The target is a DUF4440 domain-containing protein: MPTDDDLAIVTDCERALLTGAVRGDRLSAGLLLHEDFHEFGASGVVWDRESILQMMEDEAASGPVDIRAEQLVASGLAPGVVLVTYDSVTPSRRAHRSSVWVRSGGRWQVRHHQGTVVADEAVDGGPGAGAGTGSERTA

The starting binder is a nanobody: QLQLVESGGGLVQAGGSLRLSCTASGSTVYMGWFRQGPGKEREFVAYIILFINGTYYADSVKGRFTISRDNAKNTLYLQMNSLKSEDTAVYYCAAIDVNNLSEWVWGKGTRVTVSS

In silico complex, binder last:
């Protein structure tokens, strides 16, 4: 089962993928993504490893990245498997997020990510959906 | 080609201390120490993920071992205190080269023997 250190590593890696420094650096971001990485983005766009790397690089080149993680929890599911759940918050929206991290080649890499936009528009009065955080930025 | 040069292994009494060193010939993104005891699988001991600037330890060594890096010398250290017989193993330096991210590079290993 994953140790407390495994959970700490995965937590730090997930948080790093939310920073502009890592998202804008294909080398660093690429180390954290499994070869078979797949994502259902909060916007409904489907990403693989190459397309998410390109999106994050383009995003960081366009301006500052401002993503917060709230209530982030990492938990062991099986030997070499950690689930991370949290809410991502940007100025325009909130999304529920889940990531499955696997131990591969002696390190932790994210294998799958899913975002789901929180559909409560009454709080801010703005558009409820569209712009995601980890998965959708070009629109 | 990234190369890792290790030193500092040896024979030490239980309760004693030892410091391992590993010098890298080029830029890395992960650096750490793994070990393999007799008849056992290679296991994680401690490592640094350089772009996160964080250090991580196996539960079995927490509080006794300290990993650190001298960036100017491109050298990784493992300070091993309060050594126990179960710490006996071949210790390997390992790193991921910025120029070849799909492969770990491993040192040749250095033997640590803890006598009781």
């Amino acid at each position: 089962m994953p140790t407390d250190d495994d959970l700490a590593i995965v937590t730090d890696c997930e948080r790093a993928l939310l920073t502009g420094a890592v998202r804008g650096d294909r080398l660093s971001a690429g180390l954290l993504l499994h070869e078979d990485f797949h994502e259902f983005g909060a916007s409904g766009v489907v990403w693989d490893r190459e397309s998410i790397l390109q999106m994050m690089e383009d995003e960081a080149a366009s301006g500052p990245v401002d993503i917060r993680a709230e209530q982030l929890v990492a938990s062991g599911l099986a030997p070499g498997v950690v689930l991370v759940t949290y809410d991502s918050v940007t100025p325009s929206r909130r999304a529920h997020r889940s990531s499955v991290w696997v131990r591969s080649g002696g390190r932790w890499q994210v294998r799958h990510h899913q975002g789901t936009v929180v559909a409560d528009e009454a709080v801010d009065g703005g558009p409820g959906a569209g712009a995601g955080t980890g998965s959708e930025r070009t629109a | 080609q990234l190369q890792l040069v290790e030193s500092g292994g040896g024979l030490v009494q239980a309760g004693g201390s030892l410091r391992l060193s590993c010098t890298a010939s080029g830029s890395t993104v992960y650096m750490g120490w793994f070990r393999q005891g007799p008849g056992k699988e290679r296991e994680f001991v401690a490592y640094i993920i350089l772009f996160i600037n964080g250090t991580y330890y196996a539960d079995s060594v927490k509080g006794r071992f300290t990993i650190s890096r001298d960036n100017a010398k491109n050298t990784l250290y493992l300070q091993m205190n309060s050594l126990k017989s179960e710490d006996t193993a071949v210790y390997y330096c390992a790193a991921i080269d910025v120029n070849n991210l799909s492969e770990w590079v491993w040192g040749k290993g250095t033997r640590v023997t803890v006598s009781s």

Residues are numbered sequentially along each chain, not by an antibody scheme. All structures and binding effects here are computed rather than measured.

The site is largely helical. Binder Y47, I52 and Y56 cover a stretch carrying target I9, D12, C13 and A16, while binder Y57 and K62 make polar contacts with target D5. Target L27, S28, L31 and L32 form a mostly hydrophobic patch, met by binder V29, Y30, F51, V98 and L101. Target G105, G106 and R107 supply a further surface, reached by binder Y30, I96, L101 and W104.

Every swap is in the binder. Each variant is built on the running best, initially the starting nanobody, and replaces it only if predicted to be better.

Problem: True or false: relative to the running best, F51S would favor binding to the target.

Solution: False; it is predicted to disfavor binding. Binder F51 rests against target S28, L31 and L32, and with serine there the model finds no reliable placement for the binder. A small polar side chain probably cannot replace the ring's cover over the two leucines.

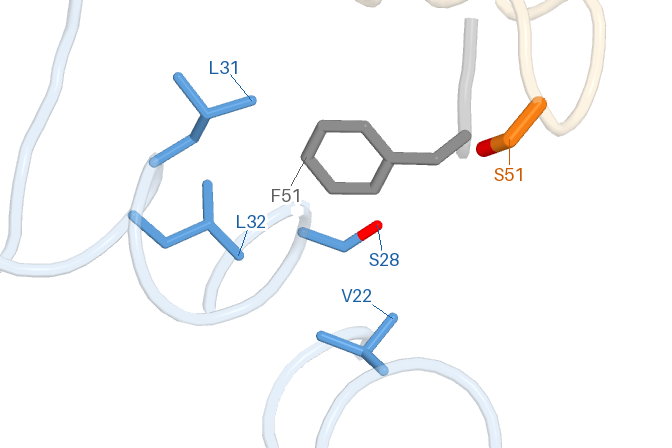
F51S laid onto the earlier design's pose, with the old side chain in gray, the new one in orange and target V22, S28, L31 and L32 in blue. These views use one predicted model apiece and draw its polar contacts as dashes; the text goes by what most predictions agree on, which may be fewer bonds.

Problem: Would Y30Q hurt how this binder sticks to the target?

Solution: No, the prediction shows no real effect, and Y30 stays. The tyrosine leans on target L31 and R107, which glutamine only grazes. Other shifts may compensate: binder F51 reaches target V22, binder I96 meets target L31, and binder L101 trades target L31 for target G30.

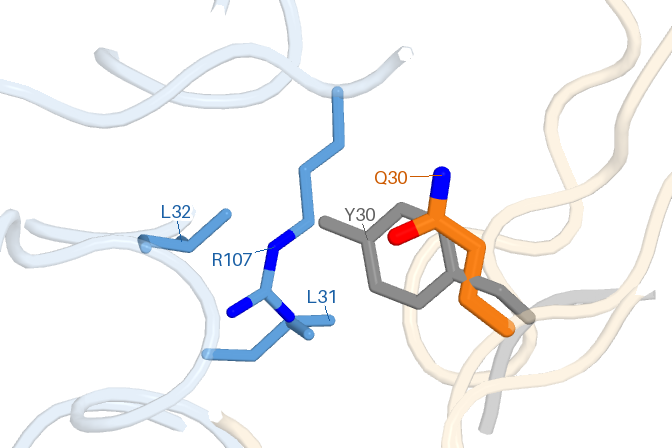
Y30Q beside target L31, L32 and R107.

Problem: In short, what is the expected effect of I49P with V98Y on binding?

Solution: The pair is expected to diminish binding. Beforehand, binder I49 only brushes target I9 and C13, and binder V98 touches target L27; afterwards, the binding arrangement is uncertain. Proline may distort the backbone, or tyrosine may be too bulky, but the two effects cannot be separated.

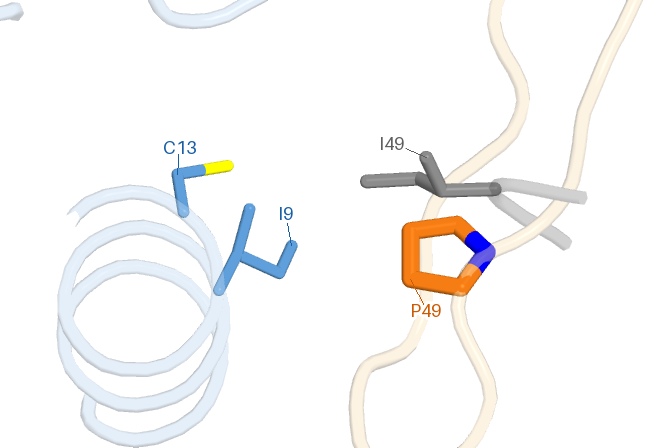
I49P with target I9 and C13.

Problem: True or false: the F51Q variant is predicted to bind less tightly than the running best does.

Solution: True, it is predicted to bind less tightly. The ring that lies on target S28, L31 and L32 is gone, and no dependable pose emerges. Glutamine is longer than serine but also polar, which suggests that added reach alone does not satisfy this patch.

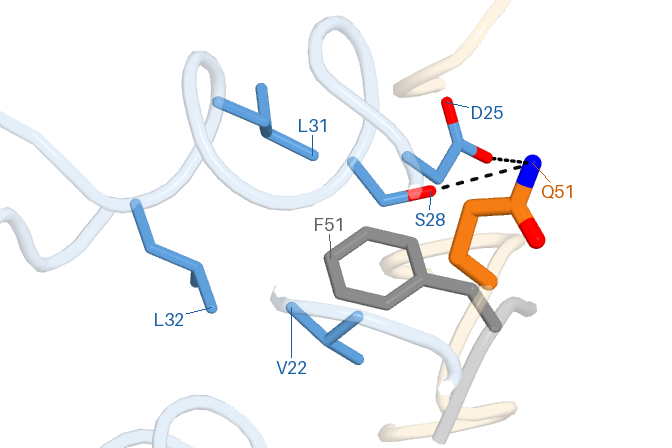
F51Q near target V22, D25, S28, L31 and L32.

Problem: Is the Y30F variant predicted to be the better binder here?

Solution: No, it is predicted to be worse. Binder Y30 contacts target L31 and R107, and removing its hydroxyl leaves the pose in doubt. Since glutamine is tolerated, a polar group may matter here more than a ring, although no hydrogen bond from Y30 to the target is seen.

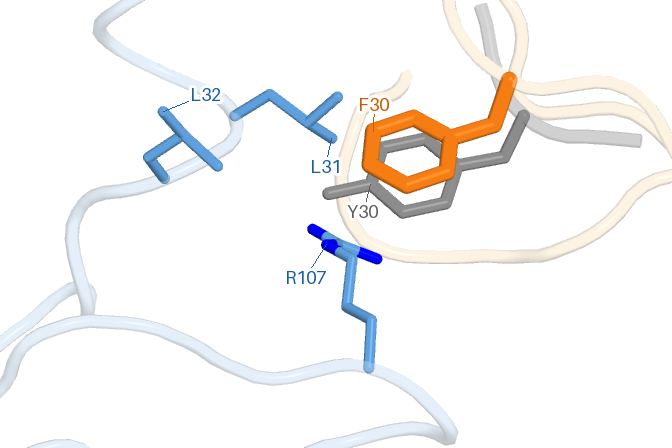
Y30F alongside target L31, L32 and R107.

Problem: True or false: relative to the running best, V98K with L101P would favor binding.

Solution: True, and the predicted gain is large, so this variant becomes the running best. Binder K98 touches target L27, as valine does. Binder P101 keeps the leucine's contacts with target L27 and L31 but gives up a backbone hydrogen bond to target R107. These contacts do not explain the gain. Proline may stiffen the loop and lysine may suit an acidic target, but this variant alone cannot assign the credit.

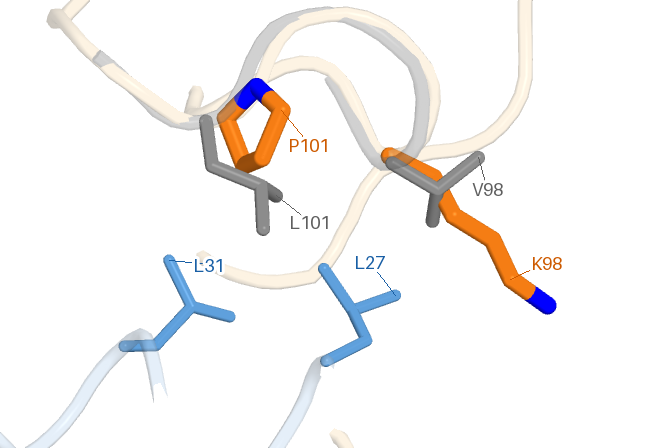
L101P and V98K with target L27 and L31.

Problem: Would P101A weaken this binder's hold on the target?

Solution: Yes, it is predicted to. Binder P101 spans target L27 and L31, whereas alanine reaches only L31. The proline ring probably contributes hydrophobic surface, and perhaps backbone restraint too.

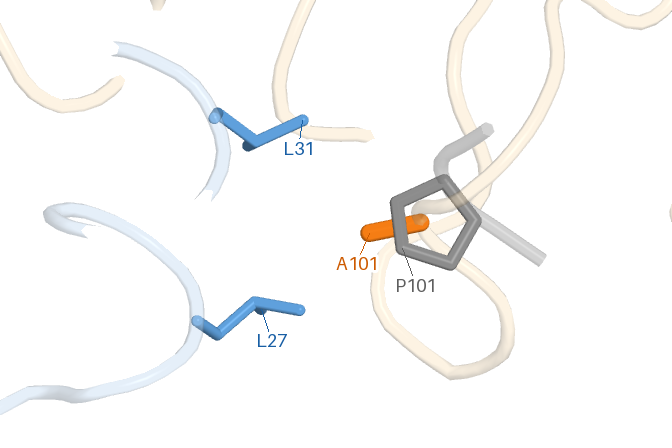
P101A beside target L27 and L31.

Problem: Briefly, what is Y56S expected to do to binding?

Solution: It is expected to diminish binding greatly. Binder Y56 lies against target I9 and D12 and hydrogen-bonds to the latter; serine keeps only the I9 contact. Binder I52 also loses target A16, and binder W104 loses target G106. Both side chains offer a hydroxyl, but it apparently takes the ring to fill the space and carry that group to the aspartate.

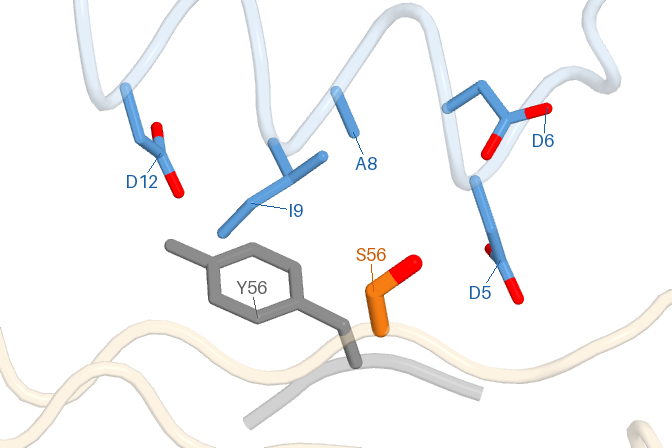
Y56S among target D5, A8, I9 and D12.

Problem: True or false: the variant with F51Q and Y56R is modelled as binding less tightly than the running best.

Solution: True, far less tightly in the model. It replaces one ring on target S28, L31 and L32 and another on target I9 and D12, and no trustworthy complex results. Arginine could in principle pair with a nearby aspartate, but F51Q is unfavorable alone, so the arginine's own effect remains unknown.

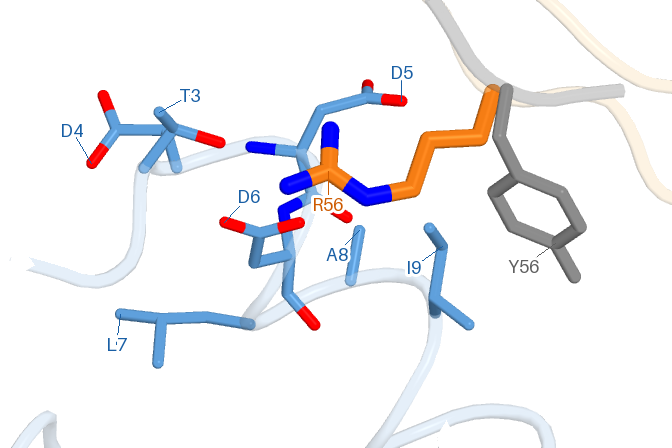
Y56R laid onto the earlier design's pose, with target residues T3 through I9.

Problem: Does the F51I variant come out as the better predicted binder?

Solution: No, it is predicted to be far worse. With isoleucine replacing the ring against target S28, L31 and L32, the binder cannot be placed with confidence. Serine, glutamine and isoleucine all fall short, suggesting that the patch needs phenylalanine's broad, flat shape as well as its hydrophobicity.

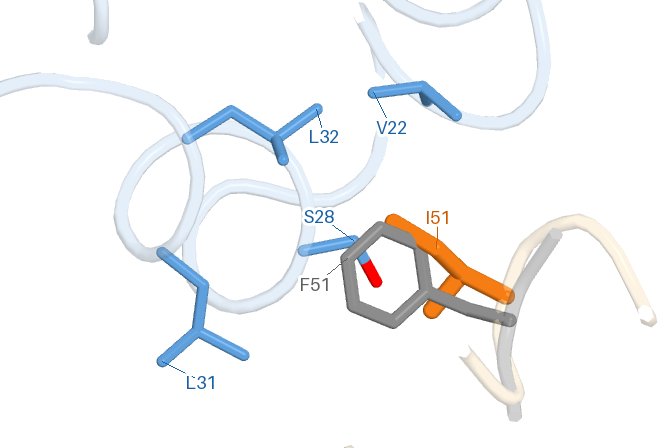
F51I near target V22, S28, L31 and L32.

Problem: True or false: E103D would favor binding compared with the running best.

Solution: True; predicted binding improves, and D103 is carried forward. Neither acid makes a lasting contact with the target, while binder Y47 loses its packing against target I9 and binder W104 against target G106. The contacts do not explain the improvement, which may arise within the binder's own loop.

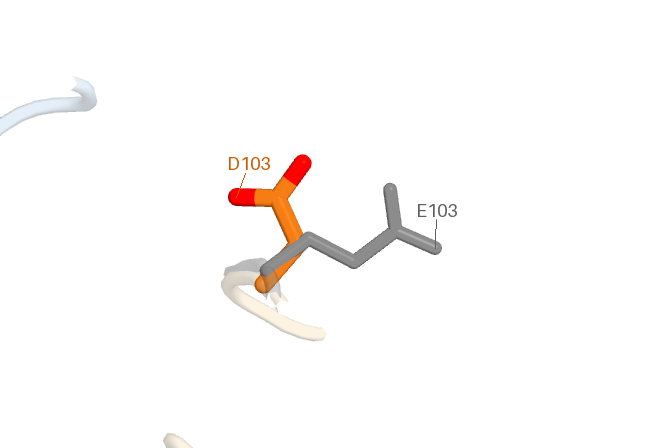
E103D, with no target residue close enough to be drawn.

Problem: Would K98V hurt how the binder sticks?

Solution: Yes, it is predicted to hurt badly. Both side chains touch target L27, but with valine, binder Y57 loses its backbone hydrogen bond to target D5, binder I96 leaves target R107, and binder D59 comes near the like-charged target D5. This reversal shows that lysine matters in its own right in this design, possibly by influencing how the whole binder sits.

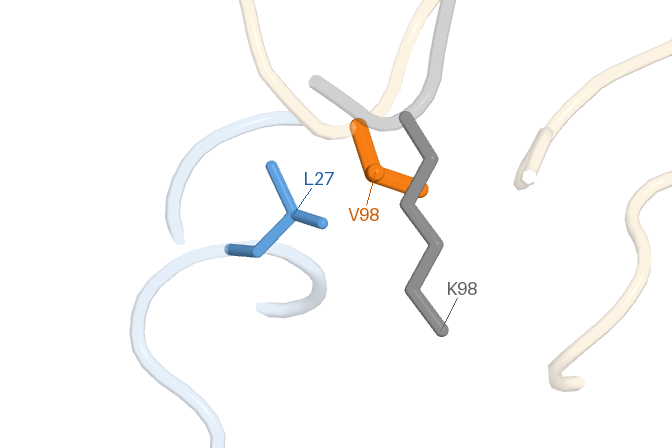
K98V next to target L27.

Problem: What is the expected effect of I96L?

Solution: It is expected to diminish binding. Either isomer rests on target R107, but binder Y56 loses its packing against target D12 while binder K62 gains some against target D5. Moving the side chain's branch point may nudge the binder enough to loosen the fit elsewhere.

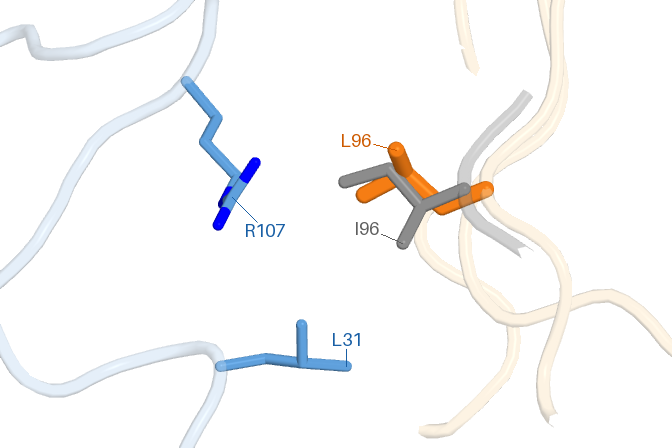
I96L with target L31 and R107.

Problem: True or false: the V29I variant is expected to bind less tightly than the running best.

Solution: True, and the predicted loss is large. Binder V29 now touches only target L31, and isoleucine adds target L27. However, binder F51 slips off target L31 and picks up target V22. The extra bulk seems to buy a local contact at the cost of an important ring's position.

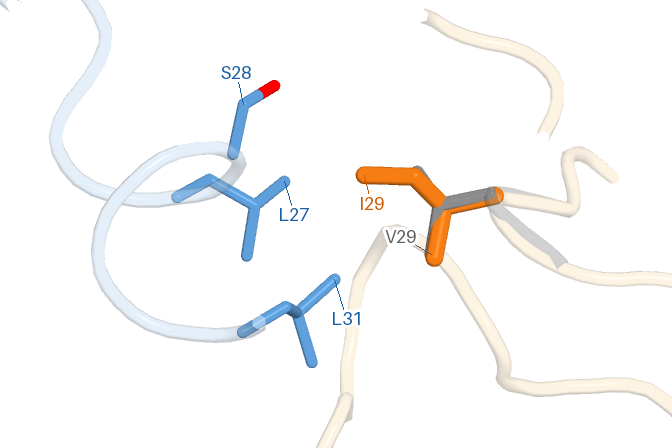
V29I beside target L27, S28 and L31.

Problem: Is the variant with Y47F and I52V predicted to be the better binder?

Solution: No, it is predicted to be far worse. Binder Y47 only skims target I9, G106, R107 and W108, and phenylalanine holds no steady contact. Binder I52 covers target D12, C13 and A16, while valine retains just D12. Elsewhere, binder Y56 gains target A8, and binder D59 approaches the negative charge of target D5. Lost helix coverage is a plausible cause, but neither swap is tested alone.

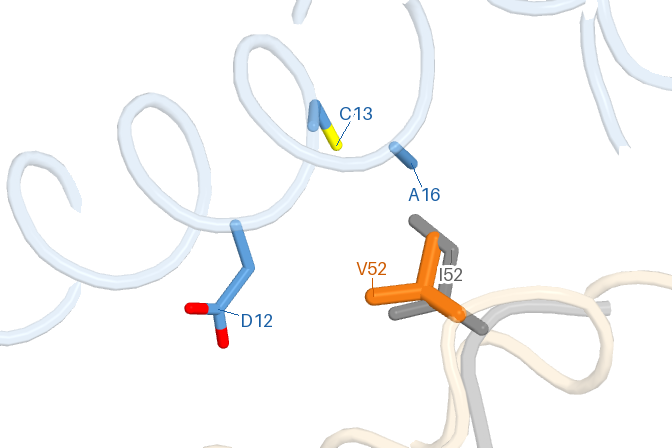
I52V with target D12, C13 and A16.

Problem: True or false: relative to the running best, I52F would favor binding.

Solution: False; it is predicted to disfavor binding strongly. Phenylalanine meets target D12, C13 and A16 just as isoleucine does, but its binder neighbor F51 loses target L31. As with V29I, a larger side chain appears to disturb the seating of that ring.

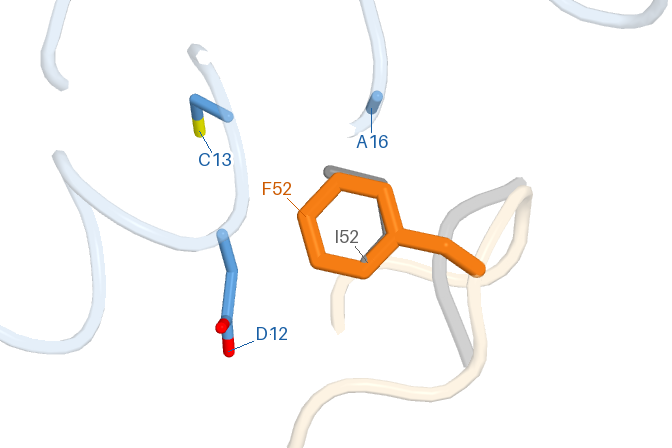
I52F alongside target D12, C13 and A16.

Problem: Would V29A hurt how this binder sticks to the target?

Solution: No, it is predicted to help, and this variant becomes the running best. Alanine retains only a trace of valine's contact with target L31, but binder K98 gains a salt bridge to target D25 and a hydrogen bond to target S28. Taken with the isoleucine result, this suggests that less bulk here lets the neighboring loops settle more favorably.

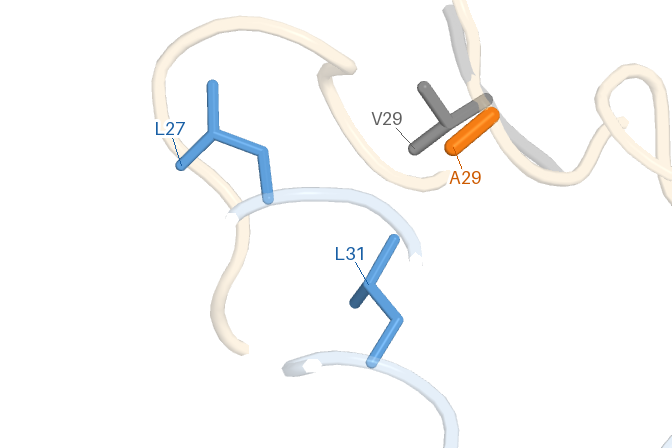
V29A near target L27 and L31.

Problem: Put briefly, how is W104L expected to affect binding?

Solution: It is expected to diminish binding sharply. Binder W104 hydrogen-bonds to the backbone of target G105 and lies against target R107; leucine, whose side chain cannot hydrogen-bond, touches only target G106. Binder Y57 also loses its bond to target D5, binder I96 leaves target L31, and binder D59 loses target T3 and nears the like-charged target D5. The tryptophan probably helps orient the whole binder.

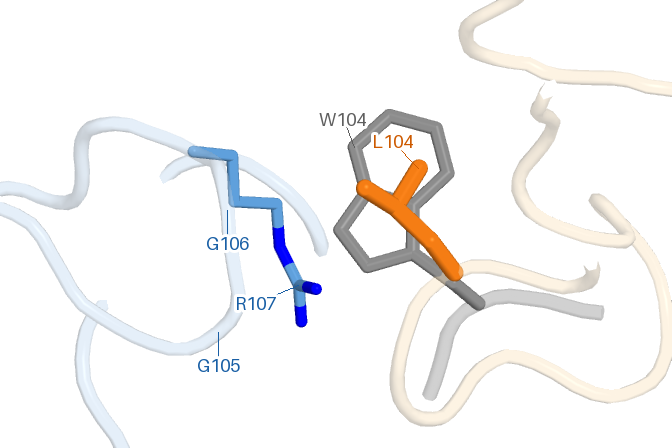
W104L with target G105, G106 and R107.

The best design overall carries V29A, V98K, L101P and E103D and is predicted to bind far better than the start, with a confidently modelled interface: QLQLVESGGGLVQAGGSLRLSCTASGSTAYMGWFRQGPGKEREFVAYIILFINGTYYADSVKGRFTISRDNAKNTLYLQMNSLKSEDTAVYYCAAIDKNNPSDWVWGKGTRVTVSS

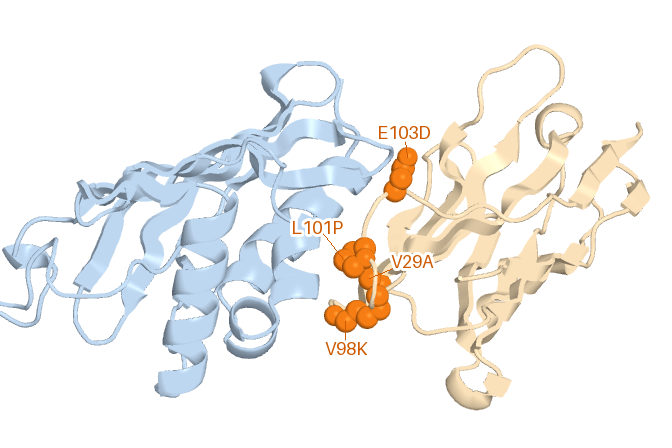
The final complex, with the target in pale blue, the binder in pale orange and the side chains changed by V29A, V98K, L101P and E103D as orange spheres.

Against this target, the predictions favor closely fitted hydrophobic side chains supported by polar contacts. Binder F51 supplies a flat ring for target S28, L31 and L32, and binder I52 a medium, branched chain for target D12, C13 and A16. Binder Y56 and W104 each combine an aromatic surface with a hydrogen bond, to target D12 and the backbone of target G105 respectively.

They also favor lysine at binder position 98, reaching target D25 and S28, together with a small residue at binder position 29. Binder P101 suits target L27 and L31, and binder I96 suits target L31 and R107. Binder position 30 accepts tyrosine or glutamine, and position 103 prefers aspartate to glutamate for no evident reason. Binder Y57 and K62 hold target D5, though neither is tested by a swap.

The predictions argue against replacing the binder's rings at 51, 56 and 104, removing the polar group at 30, or adding bulk at 29 or 52. Several poor variants also pull binder F51 off target L31 or bring binder D59 near target D5, so a swap is best judged by what it does across the whole interface.